Fitting a minibinder to the loops of a DUF7508 protein

This site on a bacterial DUF7508 domain-containing protein poses an awkward chemical problem. Much of it is loop, where glycines offer little but backbone, and positively charged arginines lie close to greasy methionine and leucine side chains. A binder has to cover the nonpolar surface without leaving nearby polar groups stranded.

The target sequence is: MIDGRGWSDAADAAALPGHMGVYELADAAGRVLYIGCAGGRSRFGLRGEVCDALGRIDGASRFRVEVTTAYLTRHRELLMRHQAAHGGLPAANGPVPGLGRLSPG

The starting design, a 94-residue minibinder, is: DKIYEAKITLIFKDGEIIELDKKSFKKSEIDRLKEIIKEFKKGKKDSFSSHFHLNQLAAFALPEKSDEELEKLTDKIFKLHKKKGLKIIIKNLN

The two are predicted to dock like this:
């Protein structure tokens, strides 16, 4: 699953497929800064959402993705796992938006 | 922008039809729908790409539905598409 995967460098984000799924952004140390998703409201899917978020989120230099059609459930699961493991959501997520949102953006 | 009244119809090989409600669209929105349908047709029946574009179509055509409702509709339509193949038609009603 995504949380057991290695990180990709931000420079590789443009090569992502335009599919649905979930993603995590991290800093150079591997600290997760943001957990997002890409569904049908996204024009370019994961590629677009990850590229946009890397440009918006200060310190984000790594990413990883999981391609899935069940992106709503997976996004919720990743947020809850992070909160359980770290006592809060990633810094860039802030207060939890409605679970139907694709990005804070 | 000129306003179009259009209906999106999904037609399966066995003759089953799913019609989405008639809606008003700007020209740019009709052009976007046509682009989404074009990208959908490029994908294999059982592919992440065709599933994504079908979800895009649903989200664009039915913006008032929740993401959960759109996901369920997309999954239903995609299951039928994998079995039977599907053709998507936009009918201008003006």
């Amino acid at each position: 699953m995504i949380d057991g995967r290695g990180w990709s460098d931000a420079a590789d984000a443009a090569a992502l497929p335009g599919h649905m799924g979930v993603y995590e952004l991290a800093d150079a140390a591997g600290r997760v800064l943001y957990i997002g998703c890409a569904g049908g409201r996204s024009r370019f899917g994961l590629r677009g959402e990850v590229c946009d978020a890397l440009g918006r989120i200060d310190g984000a230099s790594r990413f990883r993705v999981e391609v899935t059609t069940a992106y709503l459930t997976r996004h919720r699961e990743l947020l809850m796992r992070h909160q359980a493991a770290h006592g809060g959501l990633p810094a860039a997520n802030g207060p939890v938006p409605g679970l139907g949102r694709l990005s804070p953006g | 922008d000129k306003i179009y009244e259009a209906k999106i119809t999904l037609i399966f090989k066995d003759g089953e039809i799913i019609e989405l409600d008639k809606k008003s669209f700007k020209k740019s929105e009709i052009d976007r729908l046509k682009e989404i349908i074009k990208e959908f047709k490029k994908g294999k029946k059982d592919s992440f790409s065709s599933h994504f574009h079908l979800n895009q179509l649903a989200a664009f055509a039915l913006p008032e539905k929740s993401d959960e409702e759109l996901e369920k509709l997309t999954d239903k339509i995609f299951k039928l598409h994998k079995k039977k193949g599907l053709k998507i038609i936009i009918k201008n009603l003006n």

All structures and binding effects here are computed predictions, and none comes from an experiment.

At the start, the binder's second helix carries F48, H51, F52, N55, Q56 and A59 along the target's G18–M20 and G39–G45 loops and the region around T69. From the first helix, binder R32 and E35 meet target R43. From the third, binder D67, E68 and E71 gather around target L72, with D67 also pairing with target R41 and E68 with target R76. Each round applies substitutions to the incumbent, the best design so far, and compares the result with it.

1. What does F48L/N55I/A59D do to the second helix? The modelled interface deteriorates sharply, and the binder has no reliable placement. In the starting design, F48 rests against target H19, V67 and T69, N55 touches M20 and hydrogen-bonds to the G40 backbone, and A59 meets R41. Leucine offers less surface than the ring, isoleucine cannot make a side-chain hydrogen bond, and aspartate puts charge where a methyl group sat. Any of these could be responsible.

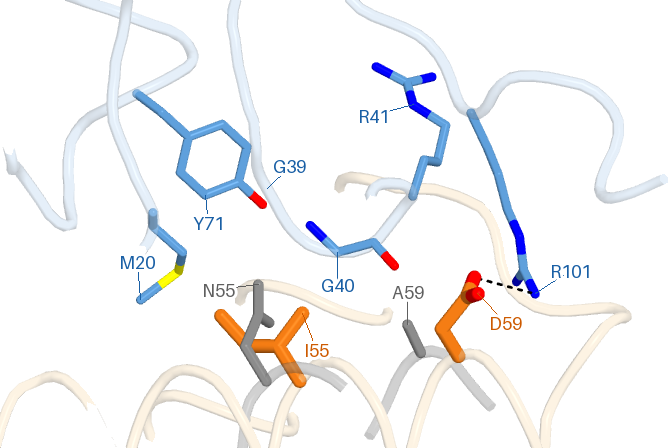
N55I and A59D near target M20, G40 and R41, with old side chains in gray, new ones in orange and target residues in blue. Each close-up shows one of several predicted models, with close polar atoms joined by dashes; the text follows the consensus of the predictions, so the two can differ.

2. How does the second helix respond to F52Y? This substitution is predicted to be severely damaging, leaving the pose uncertain. Binder F52 lies among target G18, M20, G39, F44 and G45. Glycines let a ring come very close to the backbone, so there is probably no space, or no suitable partner, for an added hydroxyl.

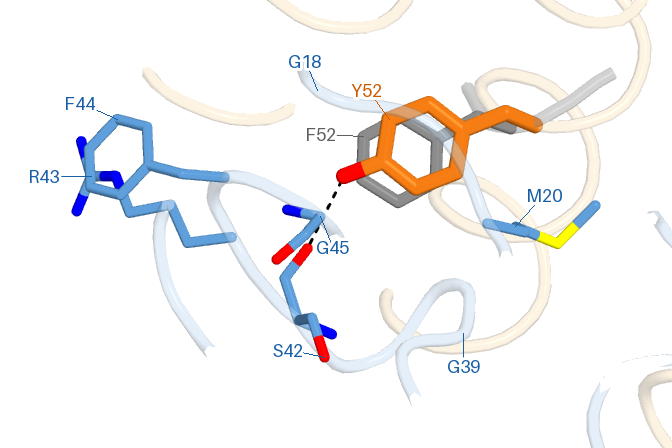
F52Y among target G18, M20, G39, F44 and G45.

3. What comes of R32W in the first helix? It is predicted to be tolerated, with no clear gain, and the starting design remains the incumbent. Tryptophan keeps the contact with target R43 and removes a pairing of like charges. The backbone of binder P63 gains a hydrogen bond to target R41, but binder E35 loses its salt bridge to R43 and H51 slips off target M20. These effects may roughly cancel.

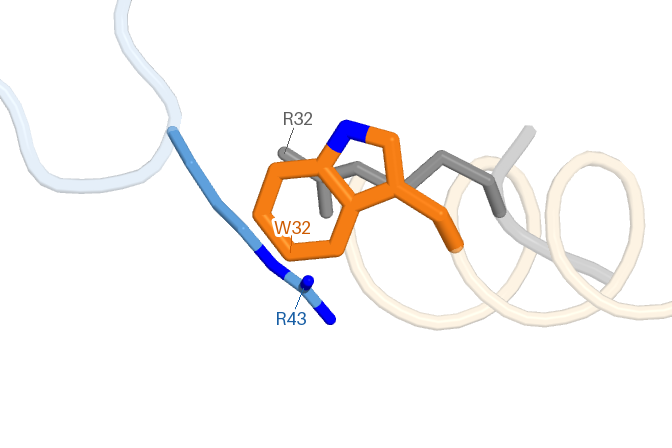
R32W beside target R43.

4. Does H51Y, in the second helix, change the prediction? Yes, predicted affinity rises, and this variant becomes the incumbent. Tyrosine touches target M20 and T69 just as histidine did, and its larger ring plausibly covers them better. Elsewhere, binder F48 loses contact with target H19, and the P63 backbone bond to R41 appears. That bond also formed in round 3 without a gain, so it seems an insufficient explanation.

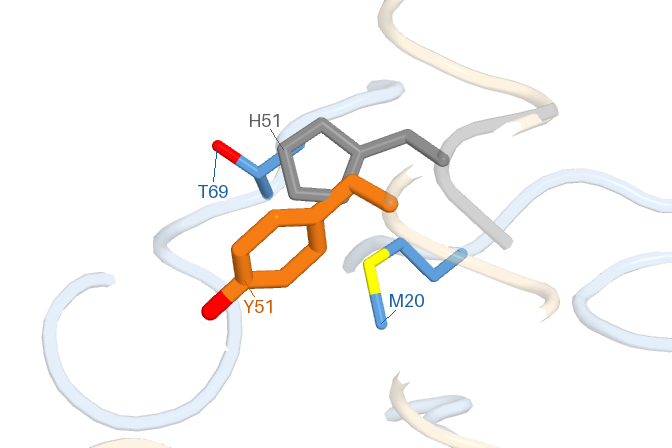
H51Y beside target M20 and T69.

5. What happens with R32W/K44E/N92I? The combination scores above the incumbent, and all three substitutions are carried forward with Y51. Binder R32 held its positive charge near target R43, whereas W32 lays a neutral ring against it, a sensible partner for arginine. Position 44, in a binder loop, and position 92, in a strand, have no lasting target contact before or after, though they might affect overall charge or the fold. R32W alone made little difference on the earlier design, so no single substitution can take the credit.

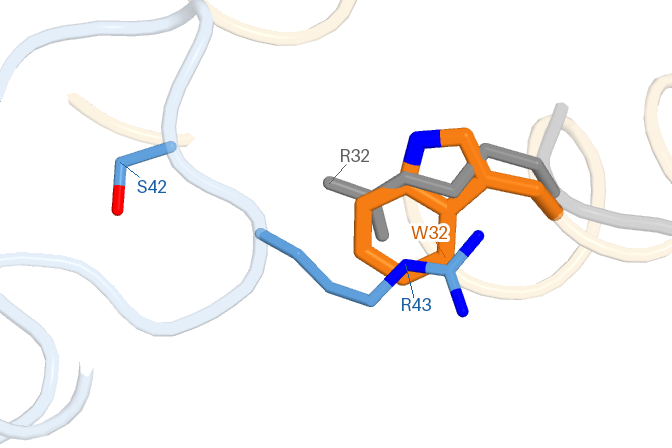
R32W near target S42 and R43.

6. Where does W32R/Y51R/N55E leave the design? It scores far below the incumbent. Binder R32 again places like charge beside target R43, R51 keeps T69 but loses M20, and F52 leaves H19. Binder E55 retains the M20 and G40 contacts and adds a hydrogen bond to target Y71. Repulsion and poorer coverage of the methionine may outweigh that bond, although the glutamate could itself be costly.

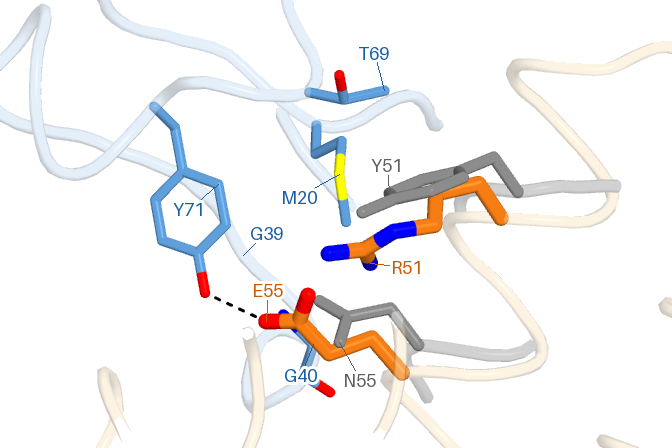
N55E and Y51R near target M20, G40, T69 and Y71.

7. What is the effect of S49L/Q56E/A59Y, all in the second helix? It is computed to be strongly unfavorable, with no dependable pose. Binder S49 only grazes target H19, but Q56 lies against G40 and hydrogen-bonds to the backbone of S42 and R43. Glutamate has glutamine's shape without its ability to donate a hydrogen bond, and tyrosine needs much more room than A59 beside target R41. Either is a plausible cause, and the leucine cannot be excluded.

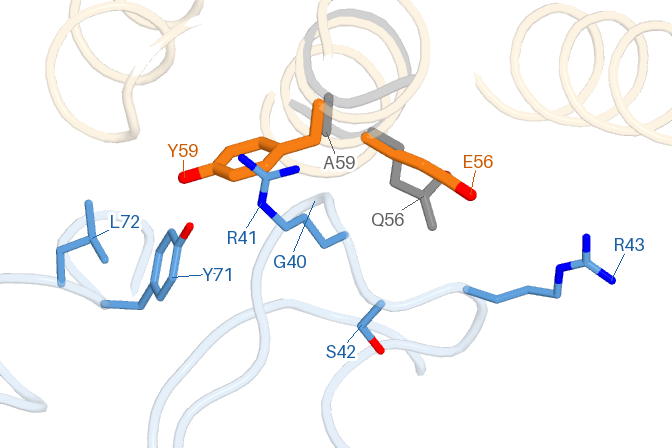
Q56E and A59Y near target G40, R41, S42 and R43, with the variant laid onto the earlier design's pose.

8. How does L70V fare in the third helix? Predicted affinity falls. Both side chains merely brush target R41, and the contact changes occur elsewhere. Binder F52 loses target G18, H19 and G39, while F48 gains M20 and the L62 backbone bonds to R41. Leucine may help hold the binder's helices in position, a job for which the shorter, beta-branched valine is less suited.

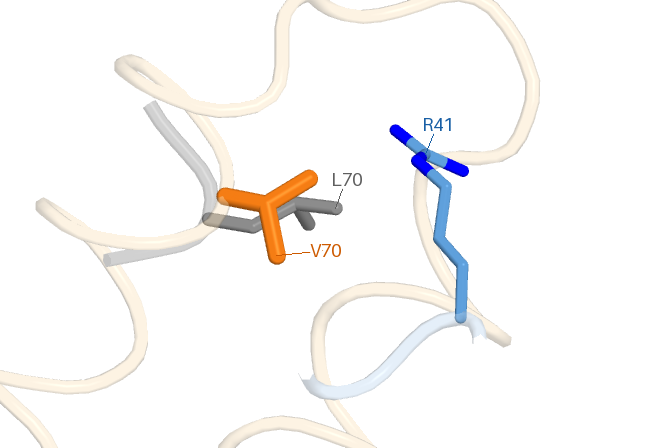
L70V beside target R41.

9. What follows from W32E/Q56L/P63W? The modelled interface deteriorates badly, and the binder's position becomes unclear. Glutamate might be expected to attract target R43, but it gives up the ring that lay there. Leucine cannot reproduce the hydrogen bonds from binder Q56 to the S42 and R43 backbone. Replacing P63 may also reshape the binder loop whose backbone holds target R41. Their separate costs are unknown.

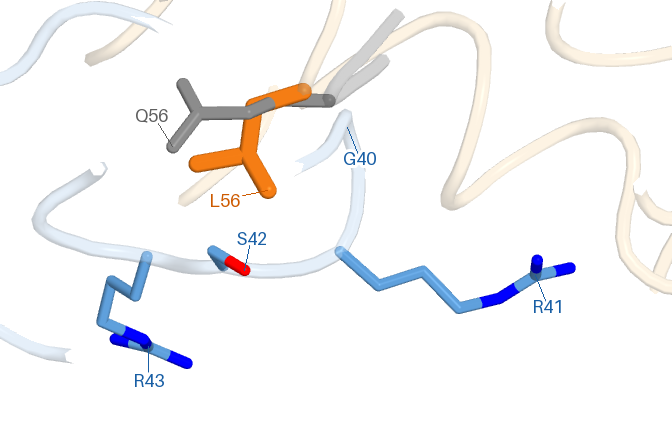
Q56L near target G40, R41, S42 and R43.

10. What does A59E do on its own? It is computed to be unfavorable. Yet glutamate keeps alanine's contact with target R41, adds a salt bridge to it and reaches G40, so the contacts do not explain the result. One possibility is that a larger, charged side chain costs more to fit and strip of water than it earns from an arginine already paired with binder D67.

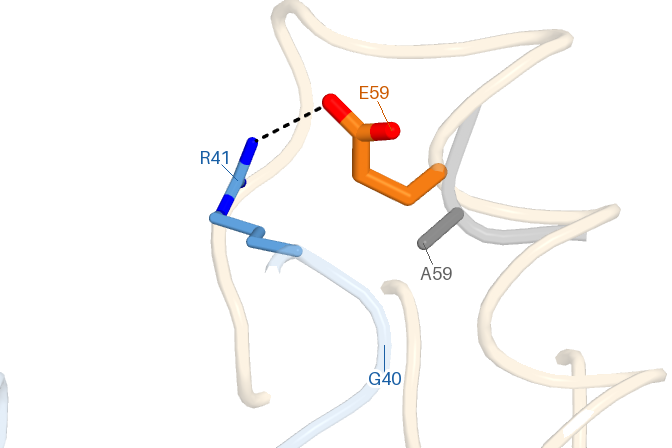
A59E beside target G40 and R41.

11. How does N55Q/L70G/E71S compare with the incumbent? It scores far below, and no trustworthy complex emerges. Glutamine retains the amide of N55 but moves it outward, perhaps spoiling the hydrogen bond to target G40. Glycine removes the L70 side chain and tends to weaken helices, while serine shortens the E71 side chain that lay against target L72. The damage could involve the fold as well as the interface.

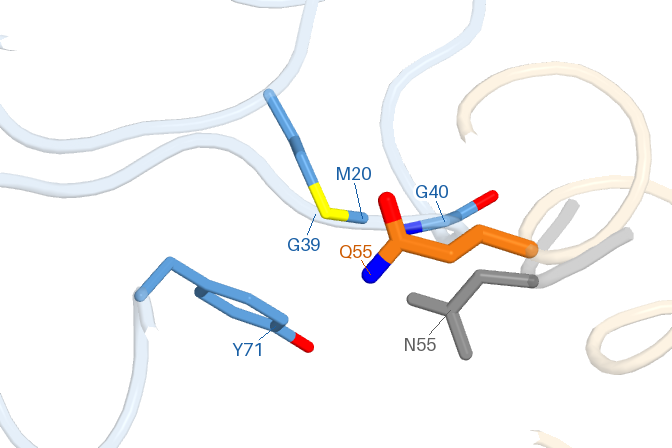
N55Q near target M20, G39, G40 and Y71, with the variant superimposed on the earlier design's pose.

12. What about N55A/A59Q/E71V? Predicted affinity falls steeply, and the pose is again unresolved. Alanine lacks the amide with which binder N55 holds the target G40 backbone, glutamine adds bulk beside R41, and valine changes the surface offered to L72. Every replacement of N55 so far comes with other substitutions, so its importance is suggested but never isolated.

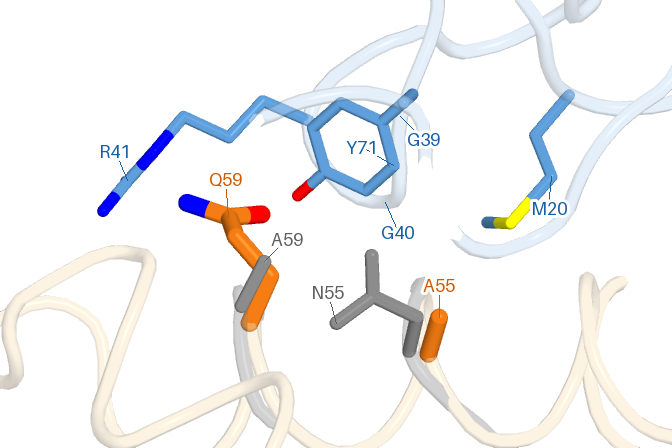
N55A and A59Q near target M20, G40 and R41.

13. What results from Q56K/L70I/E71V? The set is predicted to be highly damaging. Binder K56 still touches target G40 but loses the backbone hydrogen bonds to S42 and R43, and brings positive charge to an arginine-bearing loop. Binder I70 contacts R41 more fully, V71 reaches Y71 as well as L72, N55 bonds to Y71 and F48 gains M20. However, binder F52 leaves G18, G39 and G45. Close fit to the glycine-rich loops appears to matter more than these additions.

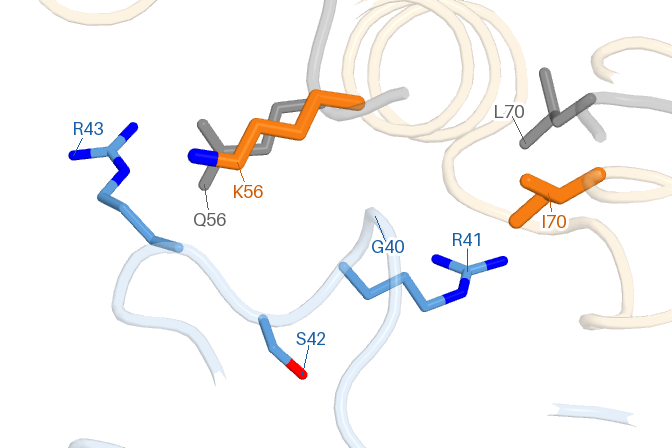
Q56K and L70I near target G40, R41, S42 and R43.

14. Does E5R, in the binder's first strand, make a difference? The modelled interface is essentially unchanged, and the incumbent stays. Neither side chain makes lasting contact with the target, which probably explains why even a charge reversal has so little effect.

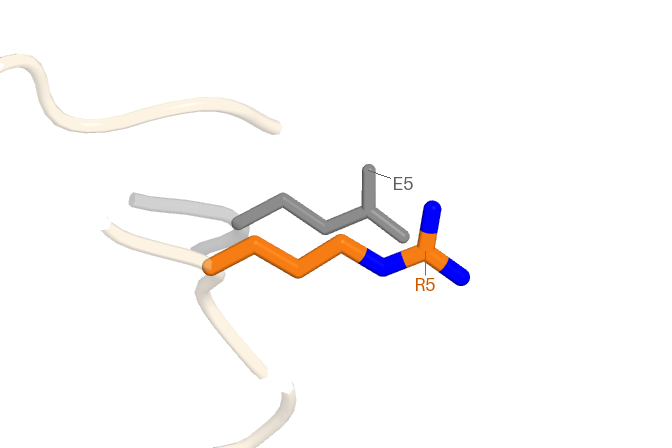
E5R, with no target residue close enough to be drawn.

15. What does I90L bring to the fourth strand? It is predicted to be tolerated but scores level with the incumbent, so it is not kept. This conservative exchange lies away from the interface. Binder A59 gains contact with target G40 and F60 with R41, without a clear computed benefit.

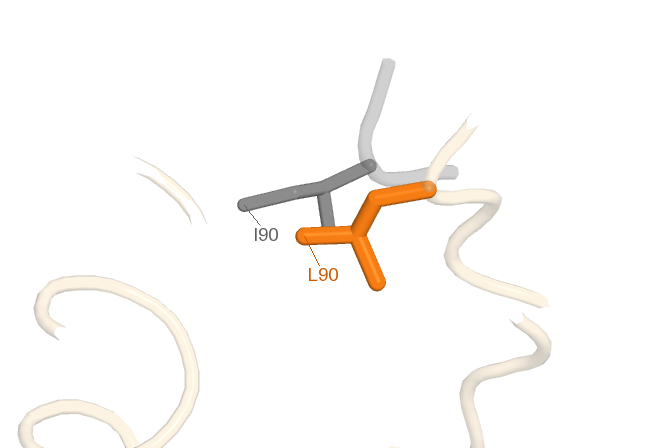
I90L, with no target residue near enough to appear.

16. How does A59R affect the second helix? It is computed to be very unfavorable, and the binder cannot be placed with confidence. A long, positive side chain replaces the methyl group beside target R41, suggesting both crowding and repulsion. Since glutamate also scores below alanine, and the combinations containing aspartate, tyrosine or glutamine all fare poorly, a preference for small size fits better than charge alone.

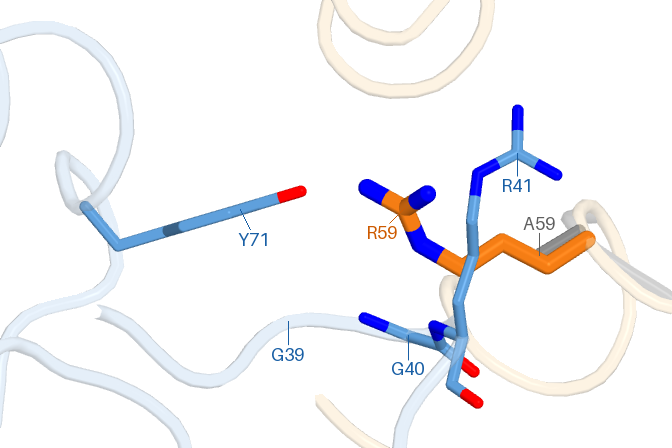
A59R near target G39, G40, R41 and Y71, with the variant laid onto the earlier design's pose.

The best design overall comes from round 5 and carries R32W/K44E/H51Y/N92I. It scores far above the start, and its interface is predicted with confidence.

Its sequence is: DKIYEAKITLIFKDGEIIELDKKSFKKSEIDWLKEIIKEFKKGEKDSFSSYFHLNQLAAFALPEKSDEELEKLTDKIFKLHKKKGLKIIIKILN

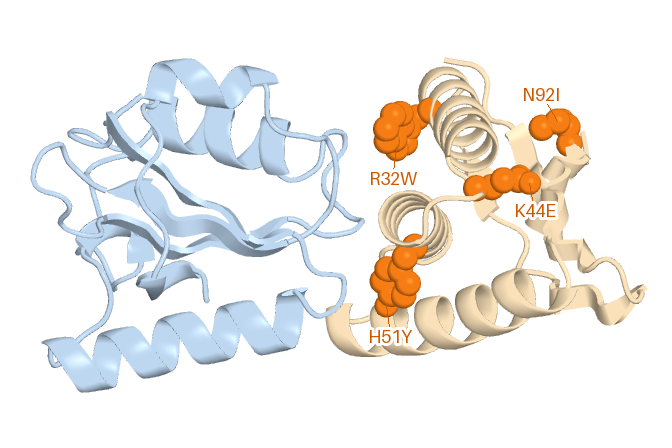
The whole final complex, with the target in pale blue, the binder in pale orange and side chains that differ from the start as orange spheres.

The predictions favor a binder whose second helix lays aromatic rings across the region around target M20: F48 against H19, V67 and T69, tyrosine at 51 against M20 and T69, and phenylalanine at 52 among the glycines. They favor keeping the neutral amides N55 and Q56, which bond to the backbone of target G40, S42 and R43, although that evidence comes from combined substitutions. Target R41 is best met by a small A59, with the P63 and K65 backbone and the D67 carboxylate supplying polar partners. Binder D67, E68 and E71 flank target L72, and L70 seems to support the arrangement. Tryptophan at 32 suits target R43, though it shows no benefit alone.

The predictions argue against a hydroxyl on the ring at 52, long charged side chains of either sign at 59, and valine at 70. They also give reason to avoid positive charge beside the target's arginines, and to distrust an extra salt bridge or hydrogen bond as proof of progress.